Biochemist: An arginine on a helix, flanked by a proline and a glutamate, marks the site on our target, a response regulator transcription factor from Microbacteriaceae.

The target sequence is: MHAPAFSRRAREAIARLGPPTSPRSPLSPLSPREAEVAELVGAGMTNREVAHRLFLSERTVENHVSNILQRLGLPNRAAVAAWVSRQHPA

The starting minibinder, 85 residues long, is: SPEEEAFYAAIAELDDLISDFAYLGQLGNPKVQAKIEEMMDIAKEQAPSSDEFKKELLGILEKYKESLDPEELDALRRMVEKAIA

In silico complex, binder last:
């Protein structure tokens, strides 16, 4: 039903080939990778579990979570899980 | 250390960029490849060791081995192999 976040995110990614883009867009929140990390966090996975699942180091996952918090304006990891829950309407 | 933190931040940004362009089907685009290679070079300069750099890049590649079409996978593999050589 809703794919505008990826379309806008995709357009921003192409724009990164040229001059700097705006730092953040409220309507284009997460990269495909960040969305994947956020979903795993929302499912209750630790950074170690996410890292193992995605073939990344825990420290790289920590940076993804930090970037997610910054992009979404959220204060902590628990807020990511709450945010993810709200993206899945009943 | 600040250098190690910069490294893992650079890897996360690289991973995000690759995911964006994989979704767009643009990994075969030479301008995209040039930008990815530039970010790989930045991460390499900040890596705590060549082994850690190799590990992170091979992990990113492993994620895509089953999901990219053959041309895009070949492009990503070539970029990773060049960077870790």
């Amino acid at each position: 039903m809703h794919a505008p976040a990826f379309s806008r995110r995709a357009r921003e990614a192409i724009a990164r080939l040229g001059p700097p883009t705006s730092p953040r867009s409220p309507l284009s929140p997460l990269s495909p990778r960040e969305a994947e990390v956020a979903e795993l966090v929302g499912a209750g996975m630790t950074n170690r579990e996410v890292a193992h699942r995605l073939f990344l180091s825990e420290r790289t996952v920590e940076n993804h979570v930090s970037n997610i918090l910054q992009r979404l304006g959220l204060p902590n990891r628990a807020a990511v899980a709450a945010w993810v829950s709200r993206q899945h309407p009943a | 250390s600040p250098e190690e933190e910069a490294f893992y931040a650079a890897i996360a940004e690289l991973d995000d960029l690759i995911s964006d362009f994989a979704y767009l089907g643009q990994l075969g685009n030479p301008k995209v490849q040039a930008k990815i290679e530039e970010m790989m070079d930045i991460a390499k300069e900040q890596a705590p060791s060549s082994d850690e750099f190799k590990k992170e890049l091979l992990g990113i590649l492993e994620k895509y081995k089953e999901s990219l079409d053959p041309e895009e996978l070949d492009a990503l593999r070539r970029m990773v192999e060049k960077a870790i050589a």

Structural biologist: Every structure and outcome we discuss is computed, and none is measured.

Biochemist: Does the E5L/L24D design bind more tightly than the start?

Structural biologist: No, it is predicted to bind less tightly. Binder Glu5 only grazes target Arg59 and Asn63, and binder Leu24 has no lasting contact. The new design cannot be placed reliably, and these sparse contacts don't explain why. The start remains the current lead.

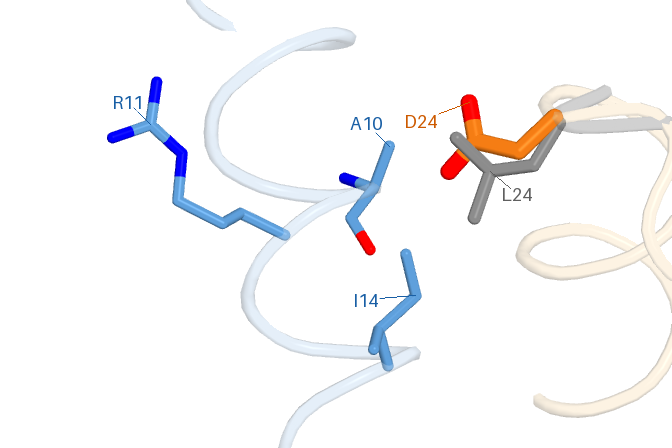
L24D near target Ala10, Arg11 and Ile14, with the old side chain gray, the new one orange and target residues blue. In every panel, a dashed line is a polar contact in that particular model; a bond that most other predictions lack is treated as absent in the text.

Biochemist: After K63N, does binding go down?

Structural biologist: No, predicted binding rises sharply, making this the current lead. On binder helix 3, Lys63 forms a salt bridge with target Glu36 but presses against the positive target Arg33. Asparagine instead rests on target Leu54 and hydrogen-bonds to its backbone. Less repulsion and a new hydrogen bond probably outweigh the lost bridge.

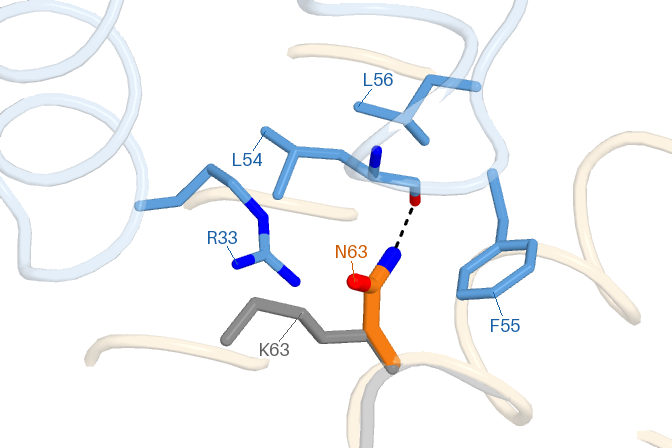
K63N beside target Arg33, Leu54 and Phe55.

Biochemist: Is D20I likely to strengthen binding?

Structural biologist: No, it is expected to weaken it greatly. Asp20, on binder helix 1, pairs with target Arg24, whereas isoleucine leaves no dependable binding arrangement. A branched, greasy side chain may suit this polar spot poorly.

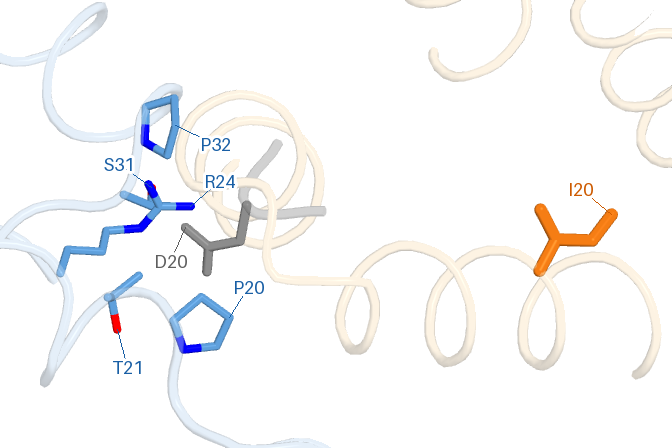
D20I with target Arg24, Ser31 and Pro32.

Biochemist: Could D16N boost affinity?

Structural biologist: Yes, predicted affinity improves, and this becomes the current lead. Binder Asp16 hydrogen-bonds to target Ser31 and His64 but lies near the negative Glu34. In a shifted pose, Asn16 bonds to target Ser31 and Glu34. The similarly sized amide apparently turns a repelling neighbour into a partner.

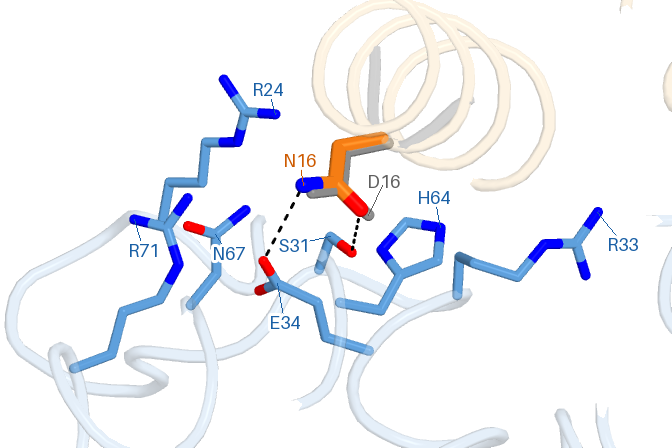
D16N among target Ser31, Glu34 and His64.

Biochemist: Does the D15Q design bind more tightly than the current lead?

Structural biologist: No, far less tightly in the prediction. Binder Asp15 lies against target Arg33 and His64, making a salt bridge to the first and a hydrogen bond to the second. Glutamine gives no reliable pose, suggesting that the charge, the short reach or both matter.

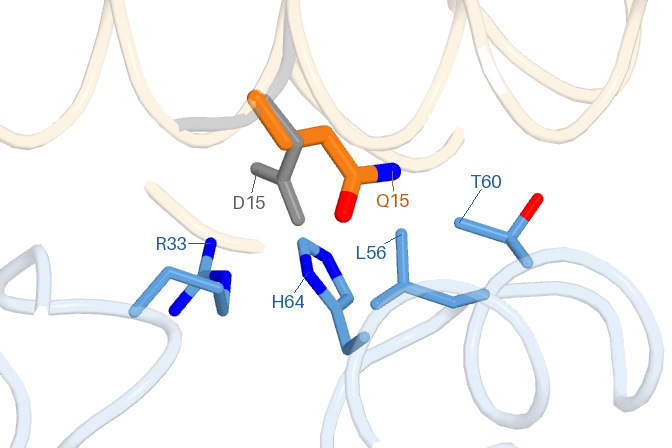
D15Q facing target Arg33 and His64.

Biochemist: Does binding drop with D20H?

Structural biologist: No, computed binding stays level, so we keep aspartate. Binder Asp20 touches target Pro23 and bridges to Arg24, while histidine settles against target Ser22 as the binder moves. That salt bridge seems replaceable.

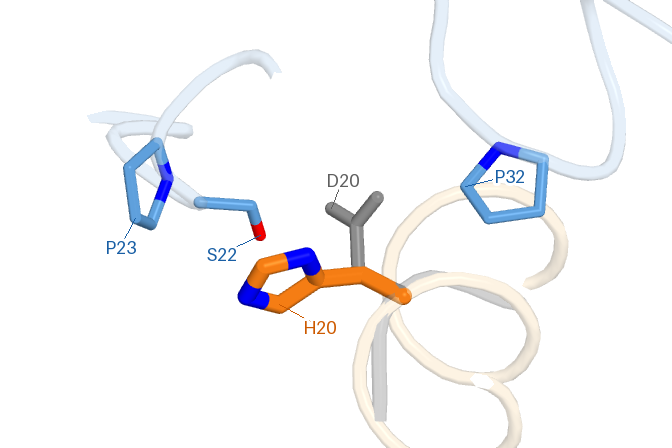
D20H near target Ser22, Pro23 and Pro32.

Biochemist: Is N16H/L68G likely to tighten binding?

Structural biologist: No, predicted binding is much weaker, with no trustworthy pose. Histidine may not reproduce binder Asn16's hydrogen bonds to target Ser31 and Glu34. Binder Leu68 has no regular target partner, but glycine could loosen its loop. Either swap could be responsible.

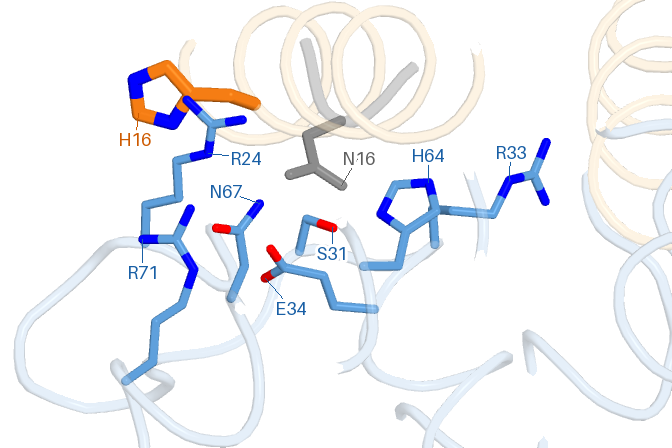
N16H beside target Ser31, Glu34 and His64.

Biochemist: Could E66Q raise affinity?

Structural biologist: No, it is expected to stay about the same, and the swap is left out. Neither side chain at this binder loop position holds on to the target, so its charge probably matters little.

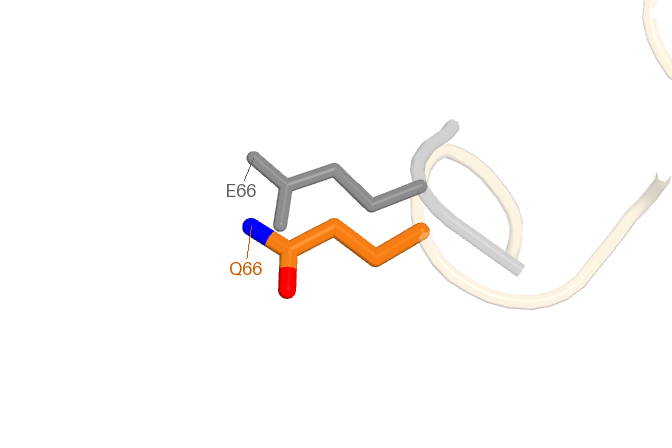
E66Q, with no target residue near enough to draw.

Biochemist: Does the E62D design hold the target more tightly?

Structural biologist: No, less tightly, as modelled. Both acids on binder helix 3 lean on target Phe55, though binder Asp20 loses its contact with target Pro23. The shorter side chain may seat the binder less well.

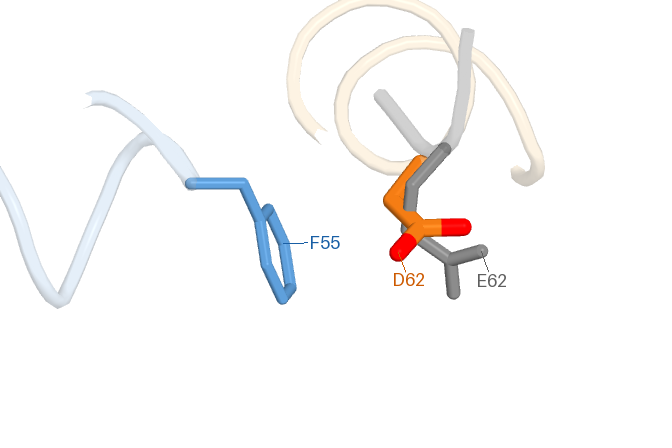
E62D against target Phe55.

Biochemist: After D20K, does binding fall?

Structural biologist: No, predicted binding holds steady, and the current lead stands. Binder Lys20 gives up aspartate's contacts with target Pro23 and Arg24 and merely brushes Pro32. Since even charge reversal is tolerated, isoleucine's problem is more plausibly its shape or hydrophobicity.

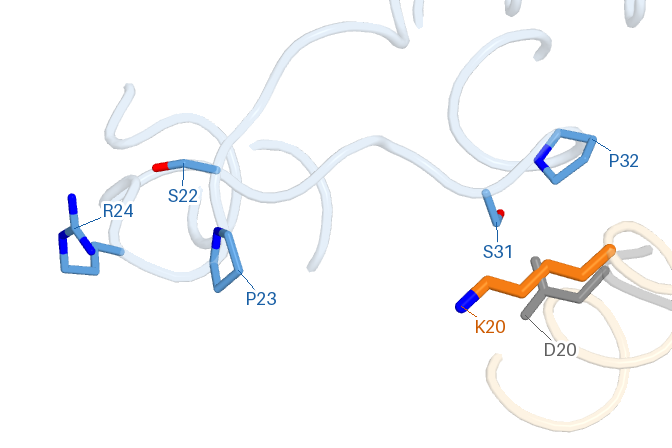
D20K with target Pro23, Arg24 and Pro32.

Biochemist: Is E13W/Y23R likely to strengthen binding?

Structural biologist: No, the prediction is weaker binding. Binder Glu13 hydrogen-bonds to target Asn67 and pairs with Arg71, whereas tryptophan lies on target Ile14. Binder Arg23 keeps tyrosine's contact with target Pro32 but brings positive charge near target Arg24. The pose shifts, adding contacts from binder Met39 to target Ile14 and binder Asn63 to target Arg33, while binder Asp20 leaves target Pro23. Lost polar bonds and new repulsion could both contribute.

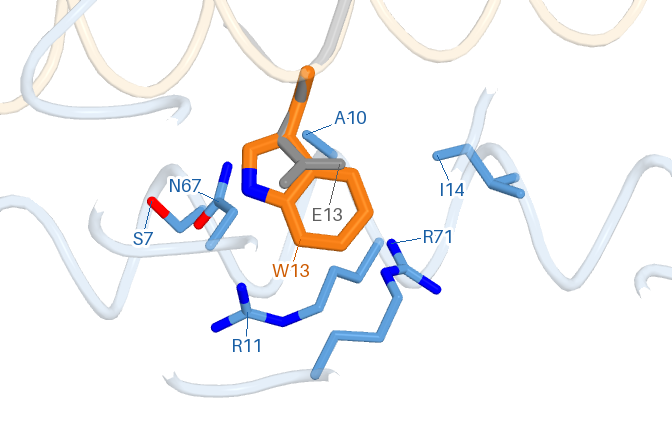
E13W near target Ile14, Asn67 and Arg71.

Biochemist: Could N63E/Y64L boost affinity?

Structural biologist: No, computed affinity falls steeply. In the current lead, binder Asn63 only skims target Arg33, Leu54 and Phe55. Glutamate meets Leu54 and bridges to Arg33, but also approaches the negative target Glu36. Binder position 64 just grazes Arg33 either way. Elsewhere, binder Glu56 gains a hydrogen bond to the backbone of target Ser57, and binder Ser19 loses target Pro32. Repulsion may offset the new bridge, though removing the tyrosine could also hurt.

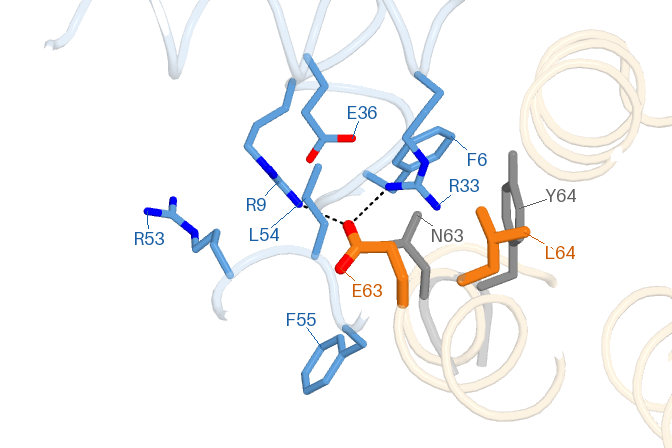
N63E/Y64L beside target Arg33, Glu36 and Leu54.

Biochemist: Does the Y8K design bind more tightly?

Structural biologist: No, it is predicted to bind far less tightly. Tyr8, on binder helix 1, lies against target Arg59, and with lysine the binder's placement becomes uncertain. An aromatic ring suits arginine's flat, charged end, which would probably repel lysine.

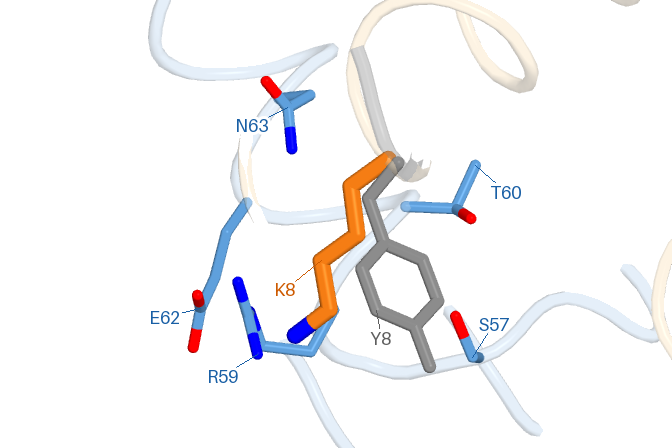
Y8K facing target Arg59 and Thr60.

Biochemist: With A12I, does binding go down?

Structural biologist: Yes, modelled binding drops a long way. Binder Ala12 fits against target Asn63 and His64. Isoleucine also reaches target Asn67, but neighbouring binder Glu13 loses its bonds to target Asn67 and Arg71. The added bulk seems to disrupt a close fit.

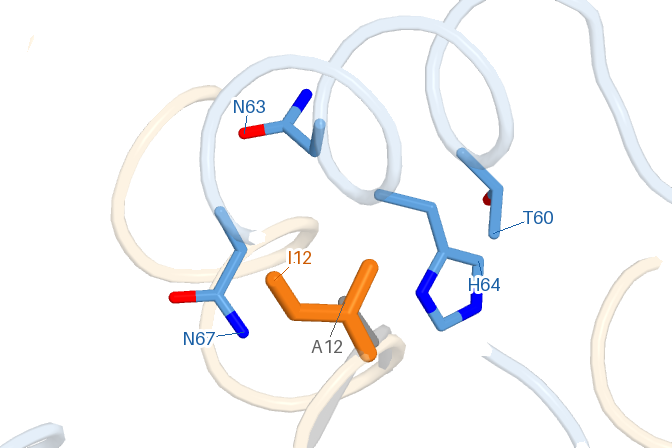
A12I among target Asn63, His64 and Asn67.

Biochemist: Is G59Y likely to improve binding?

Structural biologist: No, it is expected to weaken it. Gly59, on binder helix 3, scarcely reaches target Leu54 and Phe55, while tyrosine rests on target Phe55 and Ser57. Those contacts don't explain the loss, although space may be tight.

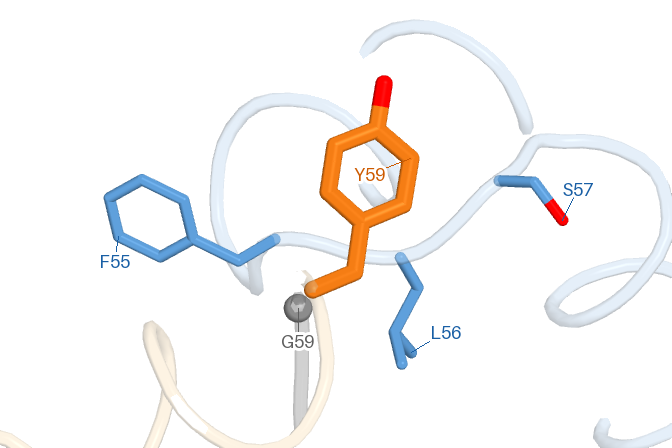
G59Y beside target Phe55, Leu56 and Ser57.

Biochemist: Could Y8F increase affinity?

Structural biologist: No, predicted affinity stays level, so tyrosine remains. The pose moves, but binder Phe8 still lies on target Arg59. The ring appears to do the work, with the hydroxyl dispensable.

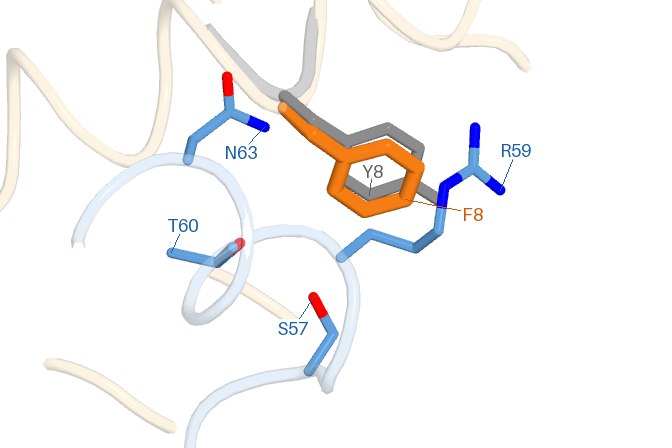
Y8F near target Arg59 and Thr60.

Biochemist: Does V32A/S67R bind more tightly than the current lead?

Structural biologist: Yes, more tightly by prediction, and both swaps carry forward. Binder position 32, on helix 2, has no persistent target contact before or after. Binder Ser67, in a loop, has none either, but in a shifted pose arginine bridges to target Glu36, despite lying near target Arg33. That bridge is a plausible cause, though V32A may contribute.

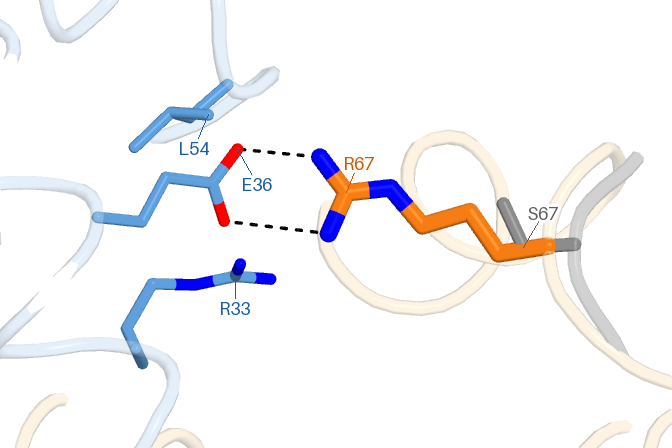
S67R with target Arg33, Glu36 and Leu54.

Biochemist: After Y23L/N63L, does binding decline?

Structural biologist: Yes, computed binding goes down. Binder Tyr23 now covers target Pro23 and Pro32, and leucine keeps only Pro32. Binder Asn63 now hydrogen-bonds to target Arg33, whereas leucine sits against target Leu54 and Phe55, with binder Tyr64 bonding to Arg33 instead. Reduced proline contact or the missing amide could account for the loss.

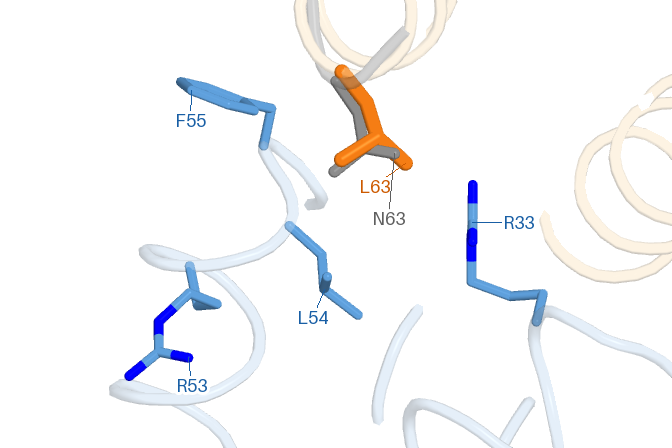
N63L beside target Arg33, Leu54 and Phe55.

Biochemist: Is R67Y likely to strengthen binding?

Structural biologist: No, it is predicted to weaken it. Binder Arg67's salt bridge to target Glu36 disappears, the pose changes, and tyrosine only brushes target Ala5. This single swap supports a contribution from the arginine itself.

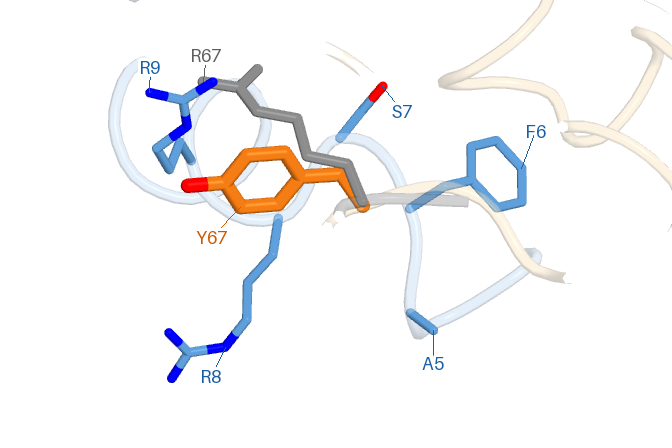
R67Y near target Ala5, Phe6 and Ser7.

Biochemist: Which design comes out best overall?

Structural biologist: The one carrying D16N/V32A/K63N/S67R. It is predicted to bind far better than the start, and its interface is modelled with confidence.

Its sequence is: SPEEEAFYAAIAELDNLISDFAYLGQLGNPKAQAKIEEMMDIAKEQAPSSDEFKKELLGILENYKERLDPEELDALRRMVEKAIA

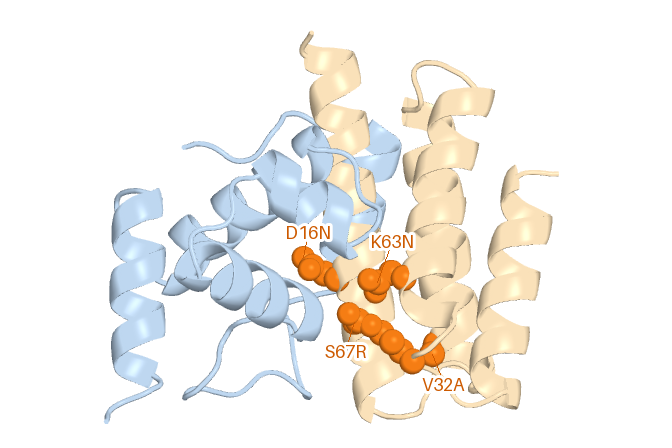
The final complex, with the target pale blue, the binder pale orange and the D16N/V32A/K63N/S67R side chains as orange spheres.

Biochemist: So what does this target want from a binder?

Structural biologist: The predictions favor an interface carried mainly by binder helix 1. They call for an aromatic ring at position 8 against target Arg59, a small residue at 12 against target His64, aspartate at 15 for target Arg33 and His64, and a neutral amide at 16 for target Ser31 and Glu34. Binder Glu13 and Tyr23 look worth keeping, though that evidence comes from paired swaps. Position 20 accepts aspartate, histidine or lysine.

On binder helix 3 and the following loop, they favor glycine over tyrosine at 59, glutamate over aspartate at 62 against target Phe55, asparagine at 63, and arginine at 67 to reach target Glu36. They argue against lysine at 8, isoleucine at 12 or 20, and an acid at 16. Charge at binder position 63 also looks best avoided, since either sign finds both a partner and a repelling neighbour in target Arg33 and Glu36.